Side-chain swaps in a minibinder designed against a Lactobacillaceae protein

The target was an amino acid biosynthesis protein from Lactobacillaceae. Its site was a largely polar surface of loops and helices, with a few hydrophobic side chains among them. All structures and binding changes described here were predicted by computation, and none was measured in the laboratory.

Target sequence: MMPSTSSTQAKPHMNHPKIHTLGPDTTDSSAAADYYRRHYDSQATIQLHGSYEAILKQLSDYDGDYLLMPTAFQSRQLQESWGDIHYCLLDHLELVTSYTTQLDDLILVENPAADNQVGYTHAATAKLLAQVLPGVVVRTAVSKYQAYQHYLKEQARYVLTNSKNLDLQANETILKTWRPKMVWCLYAIH

Starting binder sequence: SFVQQFLDYYGTKGYDDLEEAEAPLEMIEELQEEGGFSPEIMEELFSFAEMLEERIEELEESQ

The two are predicted to dock like this:
């Protein structure tokens, strides 16, 4: 574009505010935004970002749009939970609605051949693992997938992970399954 | 592909402070949960997460 015309290059999307949430388009967040669009506002436009932290740092750029985030949100970078965001940004985030979606099954698997009491999981489910298996040595990983890989590579006794990660072996047993739901909060951005 | 571009971009970083080292972890988690990439890419994501966790531990000890 030859001399850059500032107004025409930044022209906003006409007539519909965006719903900002975490990408890529296969995430639970993206699916939750699509669920909202399909059931409540077929005209909604979804914009995906690399992190919730990126959206939060640029909120003023999104005035008039929406933020969709899960109540399980926890940011190591910001040292803030969903609850911290909810109260700290009352002047800028107005809760419009909340709804639930079904998450992947969460499963606890035992390898009884392992000669240890180590259990791998994500930090968000570490307390659940400790509650269900008193005396387990909890190790955390960056994701439930990473936890499953550690369980395999280090021959740990337990793993608490998503069912889609699992290739169950003949000697392994599923000790417990949860079907968790996630609560999603849709905020208007001011 | 997006995942290869992500890995290439972060492959040149030095991770000199906690903010820098922690930044890619959320995306690594999301890509690992998406899955479906080649075994080579999945192993690279695993190794990258391991390196970042070790680096974060080092940075926290030096504070």
């Amino acid at each position: 574009m030859m001399p850059s015309t500032s107004s025409t290059q930044a022209k906003p999307h006409m007539n519909h505010p965006k719903i900002h949430t975490l990408g890529p388009d296969t995430t639970d967040s993206s699916a939750a935004a699509d669920y909202y669009r399909r059931h409540y506002d077929s005209q909604a436009t979804i914009q995906l970002h690399g992190s919730y932290e990126a959206i939060l740092k640029q909120l003023s750029d999104y005035d008039g749009d929406y933020l969709l985030m899960p109540t399980a949100f926890q940011s190591r970078q910001l040292q803030e939970s969903w609850g911290d965001i909810h109260y700290c940004l009352l002047d800028h985030l107005e809760l419009v609605t909340s709804y639930t979606t079904q998450l992947d099954d969460l499963i606890l698997v035992e390898n009884p051949a392992a000669d240890n009491q180590v259990g791998y999981t994500h930090a968000a489910t570490a307390k659940l693992l400790a509650q269900v298996l008193p005396g387990v040595v909890v190790r955390t990983a960056v994701s439930k997938y990473q936890a499953y890989q550690h369980y395999l590579k280090e021959q740990a006794r337990y793993v608490l992970t998503n069912s889609k990660n699992l290739d169950l072996q003949a000697n392994e047993t599923i000790l417990k399954t949860w079907r968790p739901k996630m609560v999603w909060c849709l905020y208007a951005i001011h | 592909s997006f995942v290869q571009q992500f890995l290439d971009y972060y492959g040149t970083k030095g991770y000199d402070d906690l903010e820098e080292a922690e930044a890619p972890l959320e995306m690594i988690e999301e890509l690992q949960e998406e899955g479906g990439f080649s075994p080579e890419i999945m192993e690279e994501l695993f190794s990258f997460a391991e390196m970042l966790e070790e680096r974060i531990e080092e940075l926290e000890e030096s504070q």

The 63-residue binder met the target through its second and third helices. Each mutant was made from, and compared with, the best design so far, termed the incumbent.

The first swap, E26M, replaced a helix 2 glutamate that lay against target Leu22 and Ser51, near the like charge of target Glu53. All told, the mutant was predicted to bind more weakly. It could not be placed reliably on the target, suggesting that relief of charge repulsion did not make up for losing the glutamate.

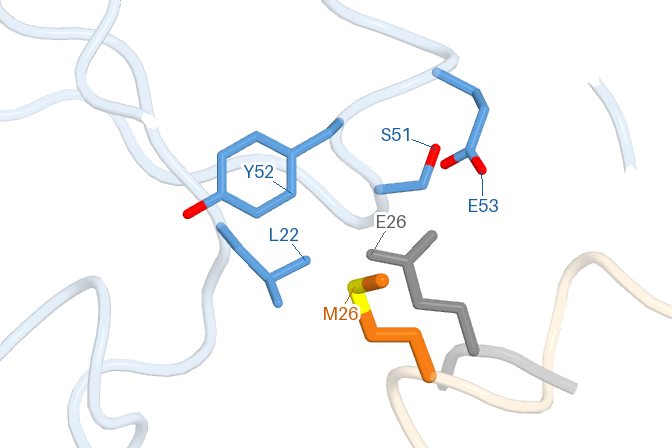
E26M is shown with the old side chain gray, the new one orange, and target Leu22, Ser51, Tyr52 and Glu53 blue. In every panel, a dashed line is a polar contact in that particular model; a bond that most other predictions lack is treated as absent in the text.

M42Q altered a helix 3 methionine that rested on target Tyr145. The incumbent remained the better predicted binder. No dependable pose emerged, perhaps because a polar amide covers an aromatic ring less well than methionine does.

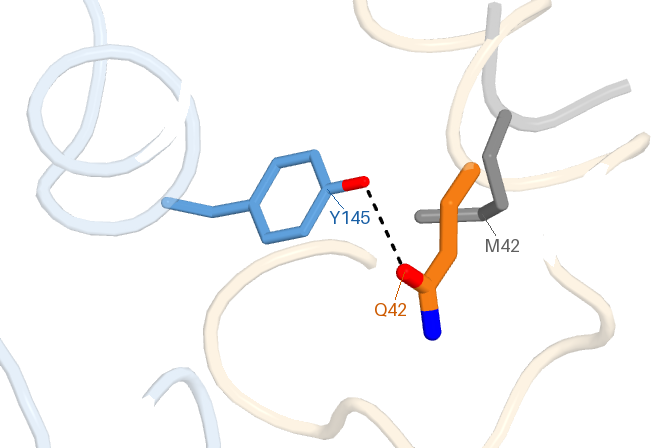
M42Q is shown beside target Tyr145.

E29Q neutralized a helix 2 glutamate that hydrogen-bonded to target His122 and touched Ser143. Judged against the incumbent, the mutant's modelled hold was looser. Its placement was uncertain, and since glutamine nearly preserves the shape of glutamate, the charge probably mattered.

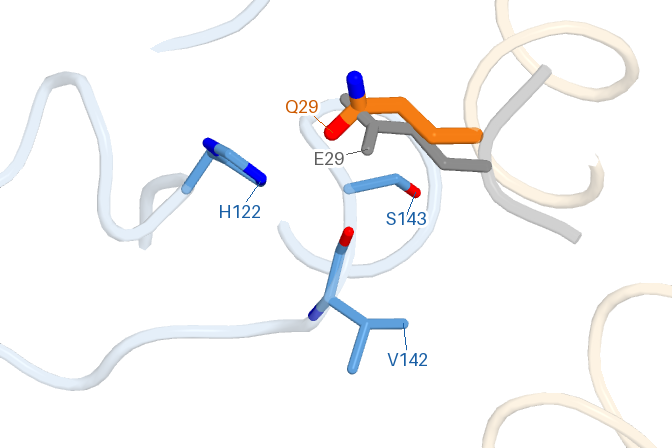
E29Q is shown with target His122, Val142 and Ser143.

E50S shortened a helix 3 residue that hydrogen-bonded to target Gln146 and His150. The mutant was predicted to bind more strongly and became the incumbent. Ser50 kept the bond to Gln146, against which binder Ala49 now packed. Binder Glu53 exchanged its salt bridge with target Arg76 for hydrogen bonds to His150 and the Val142 backbone, while binder Glu19 lost its bridge to target Lys57. The smaller side chain may have let helix 3 settle closer.

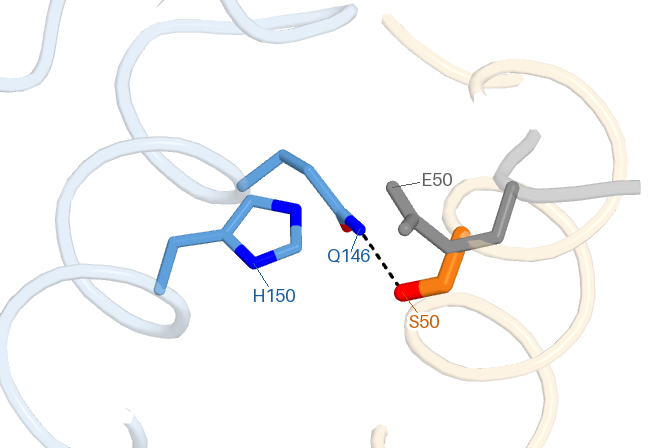
E50S is shown with target Gln146 and His150.

E22Y replaced a helix 2 glutamate that lay along target Arg76 and formed a salt bridge with it. The incumbent was outperformed in predicted binding, and the swap was kept. Tyr22 contacted both Arg76 and Gln77, its broad ring plausibly covering that target loop better. Elsewhere, binder Phe2 and Leu31 reached target Pro24, and binder Met27 reached target Gly23.

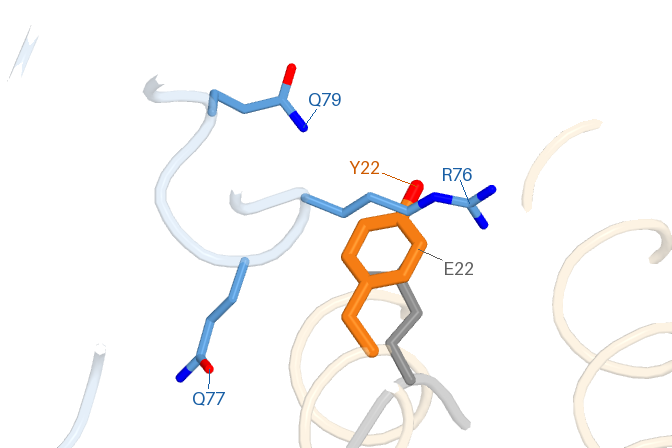
E22Y is shown with target Arg76, Gln77 and Gln79.

E26Q removed the charge from binder Glu26, which still sat near target Glu53. The mutant's computed hold was looser than the incumbent's. Gln26 touched target Leu22 and the apparent repulsion was gone, so the contacts did not explain the loss.

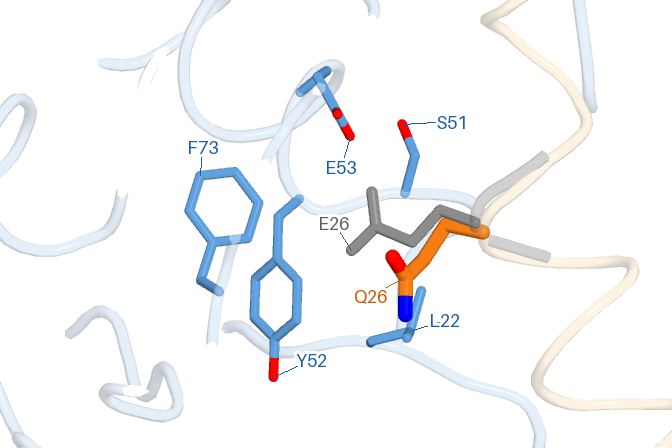
E26Q is shown with target Leu22, Ser51, Tyr52, Glu53 and Phe73.

A23E and E26D together changed a helix 2 alanine that grazed target Gln77 and the glutamate near target Glu53. Overall, this mutant was predicted to bind more weakly. Glu23 still only grazed Gln77 and Asp26 stayed near Glu53, while binder Glu30 approached target Asp28. Crowded negative charges may have outweighed new packing between binder Glu53 and target Gln146.

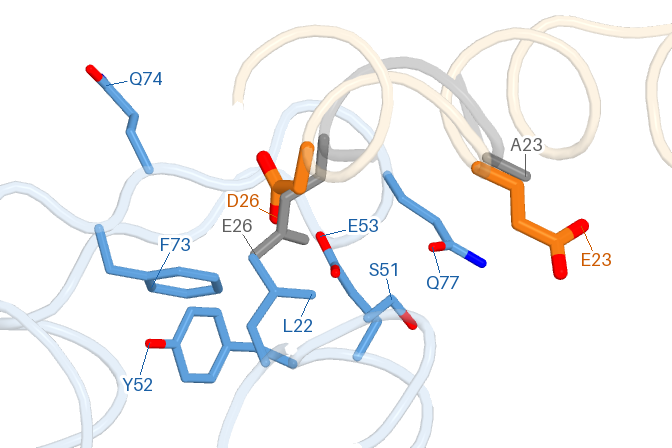
A23E and E26D are shown with target residues including Leu22, Ser51, Glu53 and Gln77.

A23E was then made alone, at the same alanine on the edge of target Gln77. The incumbent was still expected to be the better binder. Glu23 merely brushed target Ser51, although binder Glu26 gained contact with target Tyr52. In this pose, the added charge apparently lacked a partner.

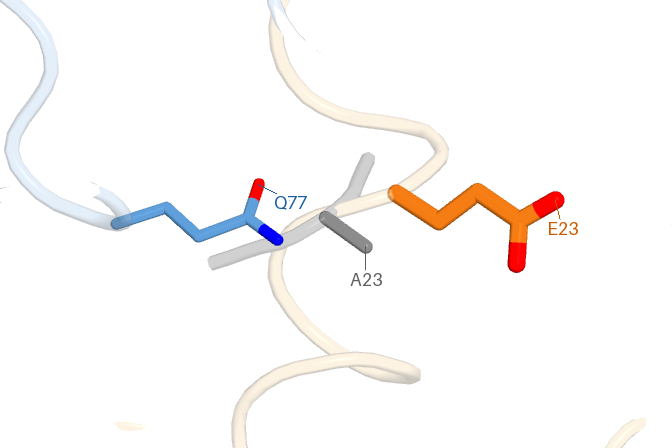
A23E is shown beside target Gln77.

L31Y enlarged a helix 2 leucine that sat against target Pro24. Relative to the incumbent, the modelled hold was far looser. The mutant had no reliable pose, possibly because tyrosine did not fit the space that leucine had filled.

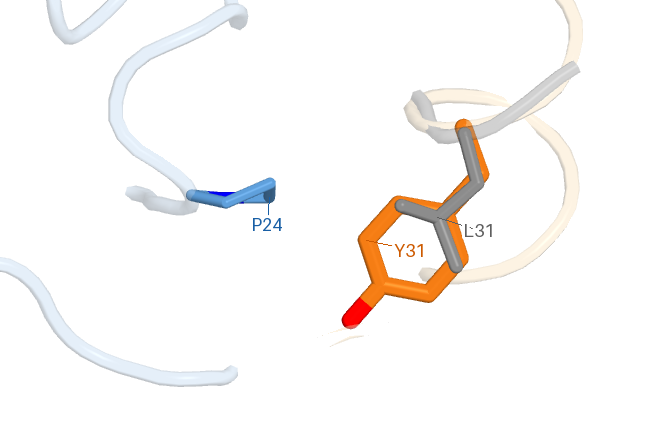
L31Y is shown beside target Pro24.

F2M replaced the helix 1 phenylalanine that also touched target Pro24. All told, predicted binding was much weaker. Met2 made no lasting contact with the target, suggesting that a flexible chain was a poor substitute for an aromatic face against proline.

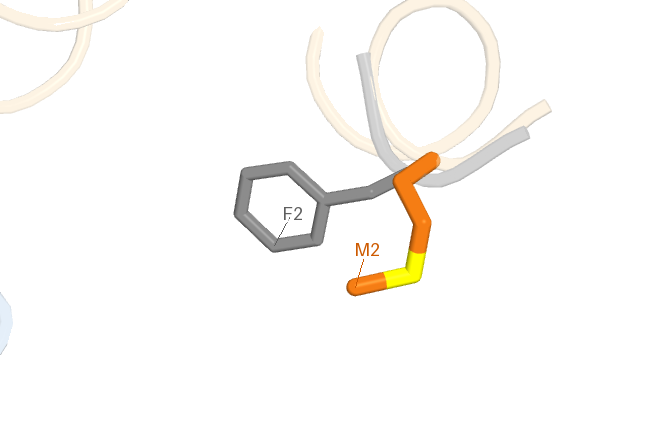
F2M is shown with the old binder laid onto the new pose and no target residue near enough to draw.

E53F changed the binder's helix 3 glutamate that lay against target Val142 and hydrogen-bonded to its backbone and to His150. The incumbent stayed ahead in predicted binding. Phe53 retained the packing but could form neither hydrogen bond, which likely accounted for the loss.

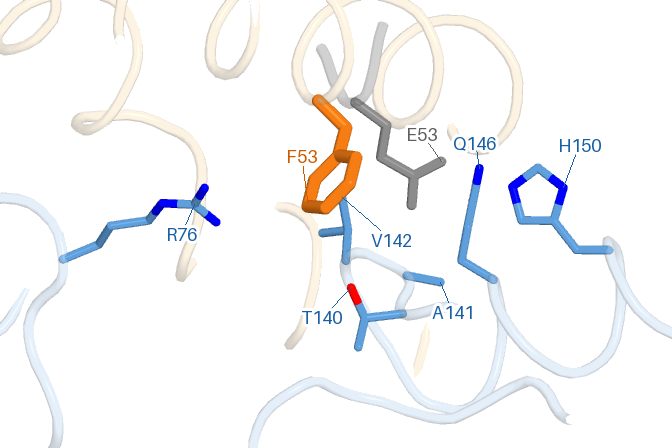
E53F is shown with target residues including Arg76, Val142, Gln146 and His150.

F2M and E26D were combined, altering the ring on target Pro24 and the acid near target Glu53. Judged against the incumbent, the computed hold was looser. Met2 scarcely reached Pro24, and binder Met27 and Leu31 lost contact with target Gly23 and Pro24, respectively. Asp26, still near Glu53, touched target Ser51, and binder Glu43 formed a salt bridge with target Lys153, perhaps explaining why the drop was smaller than with F2M alone.

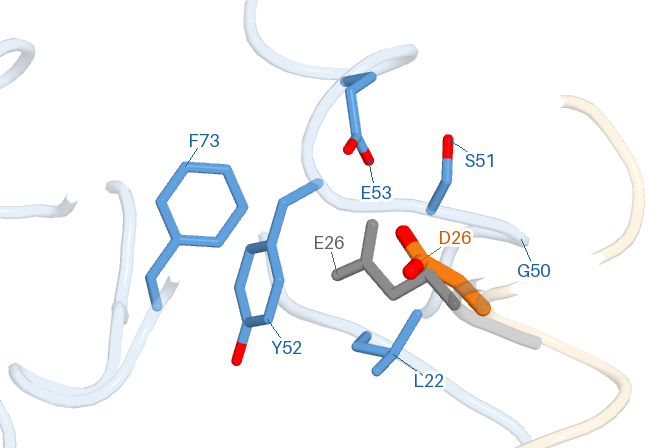
E26D is shown with target residues including Leu22, Gly50, Ser51 and Glu53.

E26M was revisited with E50S and E22Y in place, again removing the acid near target Glu53. This mutant was predicted to bind far more weakly. Met26 nestled against target Leu22, Tyr52 and Phe73, and these seemingly suitable hydrophobic contacts left the result unexplained. As with glutamine, a neutral side chain fared worse than the acid.

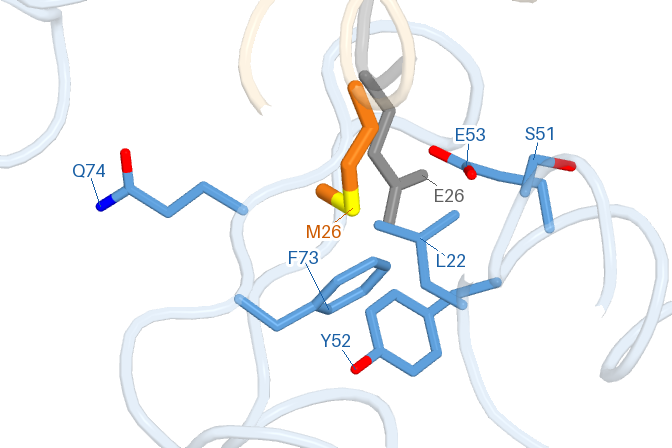
E26M is shown with target residues including Leu22, Tyr52, Glu53 and Phe73.

E26D was next paired with G36T, shortening the acid near target Glu53 and replacing a loop glycine that had no stable target contact. The incumbent was far outperformed in predicted binding, and both swaps were carried forward. The pose shifted, and Asp26, although still near Glu53, lay against target Ser75 and Arg76. It formed a salt bridge with Arg76 and hydrogen bonds to Gln77 and the backbones of both Arg76 and Gln77. Thr36 bonded backbone to backbone with target Thr26.

Binder Met27 left target Gly23, Pro24 and Gly50, while binder Phe2, Ala23 and Leu25 met target Gly50, Gln77 and Arg76, respectively. A short carboxylate suits a loop offering backbone amides and an arginine, but earlier Asp26 mutants had not made these bonds. The gain may therefore have depended on the pairing, though neither swap was tested alone.

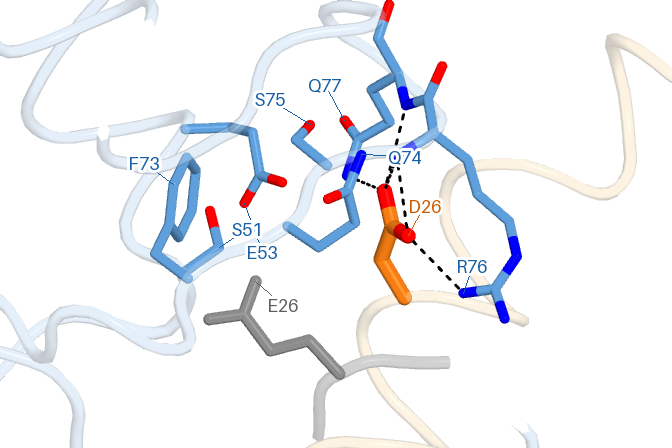
E26D is shown with target residues including Glu53, Ser75, Arg76 and Gln77.

L18I, A23E and E30K changed helix 2, where Leu18 had no persistent target contact, Ala23 touched target Gln77 and Glu30 touched target Leu22. The modelled hold was firmer, making this mutant the incumbent. Ile18 stayed off the interface, Glu23 rested on Gln77, and Lys30 kept the Leu22 contact while donating a hydrogen bond to the target Gln74 backbone. Binder Phe46 also reached target Tyr145. Lysine may have helped by tempering a very acidic helix, but no swap could be credited separately.

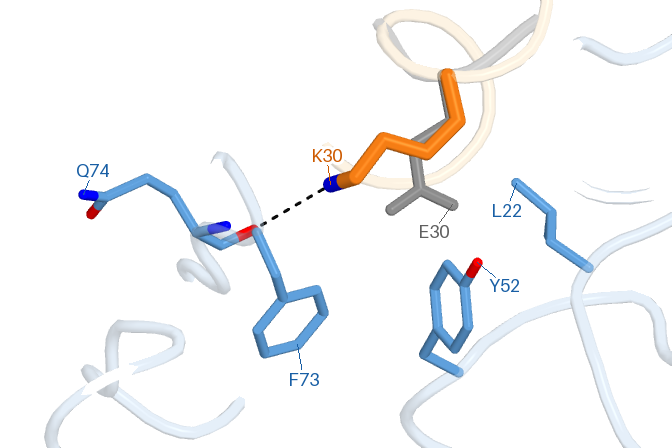
E30K is shown with target Leu22, Tyr52, Phe73 and Gln74.

D26W, E29Y and G35Q were introduced together. Asp26 had engaged target Ser75 to Gln77, Glu29 had contacted target Arg76, His122 and Val142, and the backbone of loop residue Gly35 had bonded to target Lys164. In sum, predicted binding was far weaker. No trustworthy pose was found; losing both salt bridges to Arg76 was a plausible cause, as were added bulk and a less flexible loop.

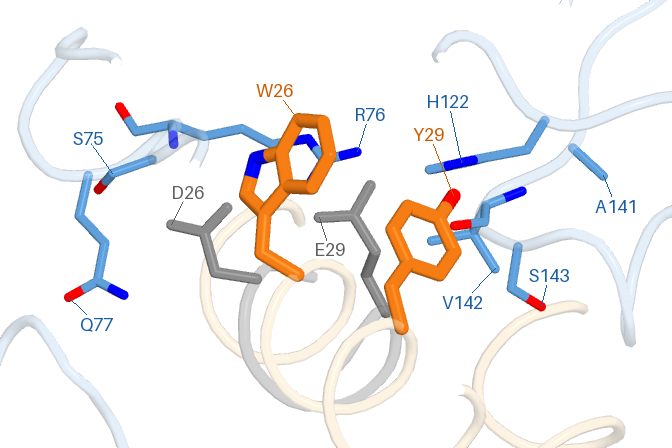
D26W and E29Y are shown with the mutant laid onto the earlier design's pose, near target residues including Arg76, Gln77, His122 and Val142.

E29D and K30F changed the glutamate linking target Arg76 and His122, and the lysine contacting target Leu22 and Gln74. The incumbent remained by far the better predicted binder. Asp29 kept the same partners, whereas Phe30 lay against target Leu22, Tyr52 and Phe73 without the Gln74 bond. Binder Leu25 moved from target Arg76 to Val142, and binder Glu34 lost its bond to the target Asp28 backbone. New packing apparently failed to repay these losses, although either swap could have been responsible.

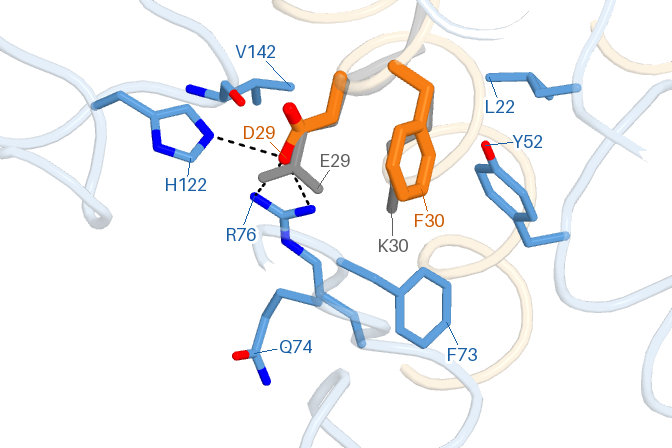
E29D and K30F are shown with target residues including Leu22, Phe73, Gln74, Arg76 and His122.

E33F replaced a helix 2 glutamate that fitted against target His122, Ser143 and Lys144, forming a salt bridge with that lysine and a hydrogen bond to its backbone. Against the incumbent, the computed hold was far looser. Phe33 kept a backbone bond to target Lys164 but otherwise touched only Met182, and binder Tyr22, Glu23 and Leu25 lost contacts at target Arg76 or Gln77. The glutamate had probably helped anchor the whole helix.

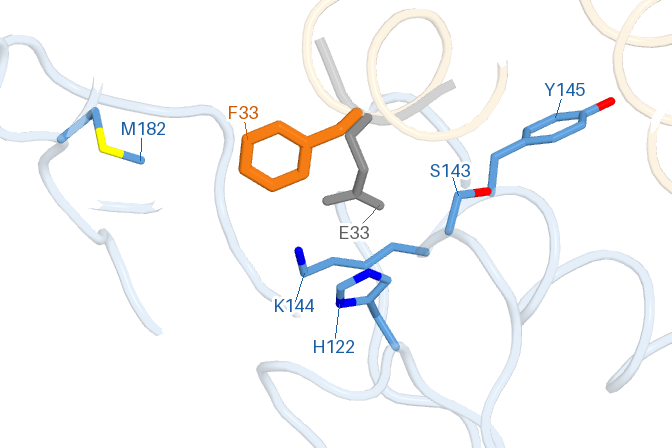
E33F is shown with target His122, Ser143, Lys144, Tyr145 and Met182.

The best design overall carried L18I, E22Y, A23E, E26D, E30K, G36T and E50S. Its interface was modelled with confidence, and it was predicted to bind far more strongly than the starting design.

Final binder sequence: SFVQQFLDYYGTKGYDDIEEAYEPLDMIEKLQEEGTFSPEIMEELFSFASMLEERIEELEESQ

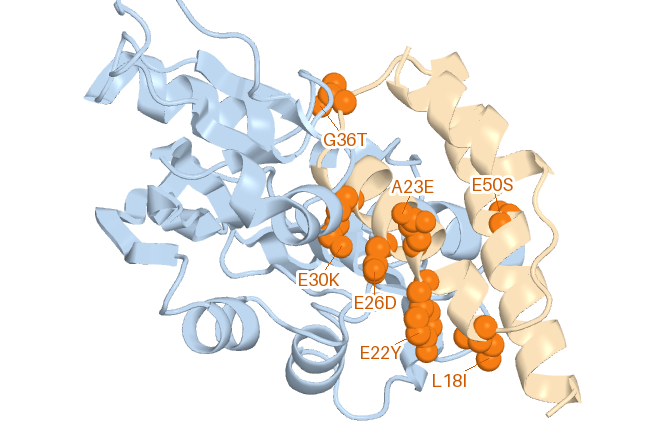
The final complex is shown with the target pale blue, the binder pale orange and side chains that differ from the start as orange spheres.

The predictions favored a binder whose second helix supplied well-placed charged groups: aspartate at position 26 for target Arg76 and Gln77, glutamate at 29 for Arg76 and His122, lysine at 30 for the Gln74 backbone, and glutamate at 33 for Lys144. Binder Gln32 added hydrogen bonds to target Ser143 and Gln146, while binder Glu34 and Thr36 bonded to the target backbone between Thr26 and Ser29. On helix 3, the preference was for a small serine at 50 and a hydrogen-bonding glutamate at 53, facing target Gln146 and His150.

Around this polar center, the predictions favored tyrosine at binder position 22 over target Arg76 and Gln77, and methionine at 42, alongside Phe46, against target Tyr145. Binder Phe2 and Leu31 were best retained, although they were tested only before the pose shifted. Changes to avoid were neutralizing binder positions 26 or 29 and trading hydrogen-bonding side chains for aromatic rings, most clearly at 33 and 53. Context also counted, since E26D and A23E each appeared in mutants with weaker predicted binding before being kept in other combinations.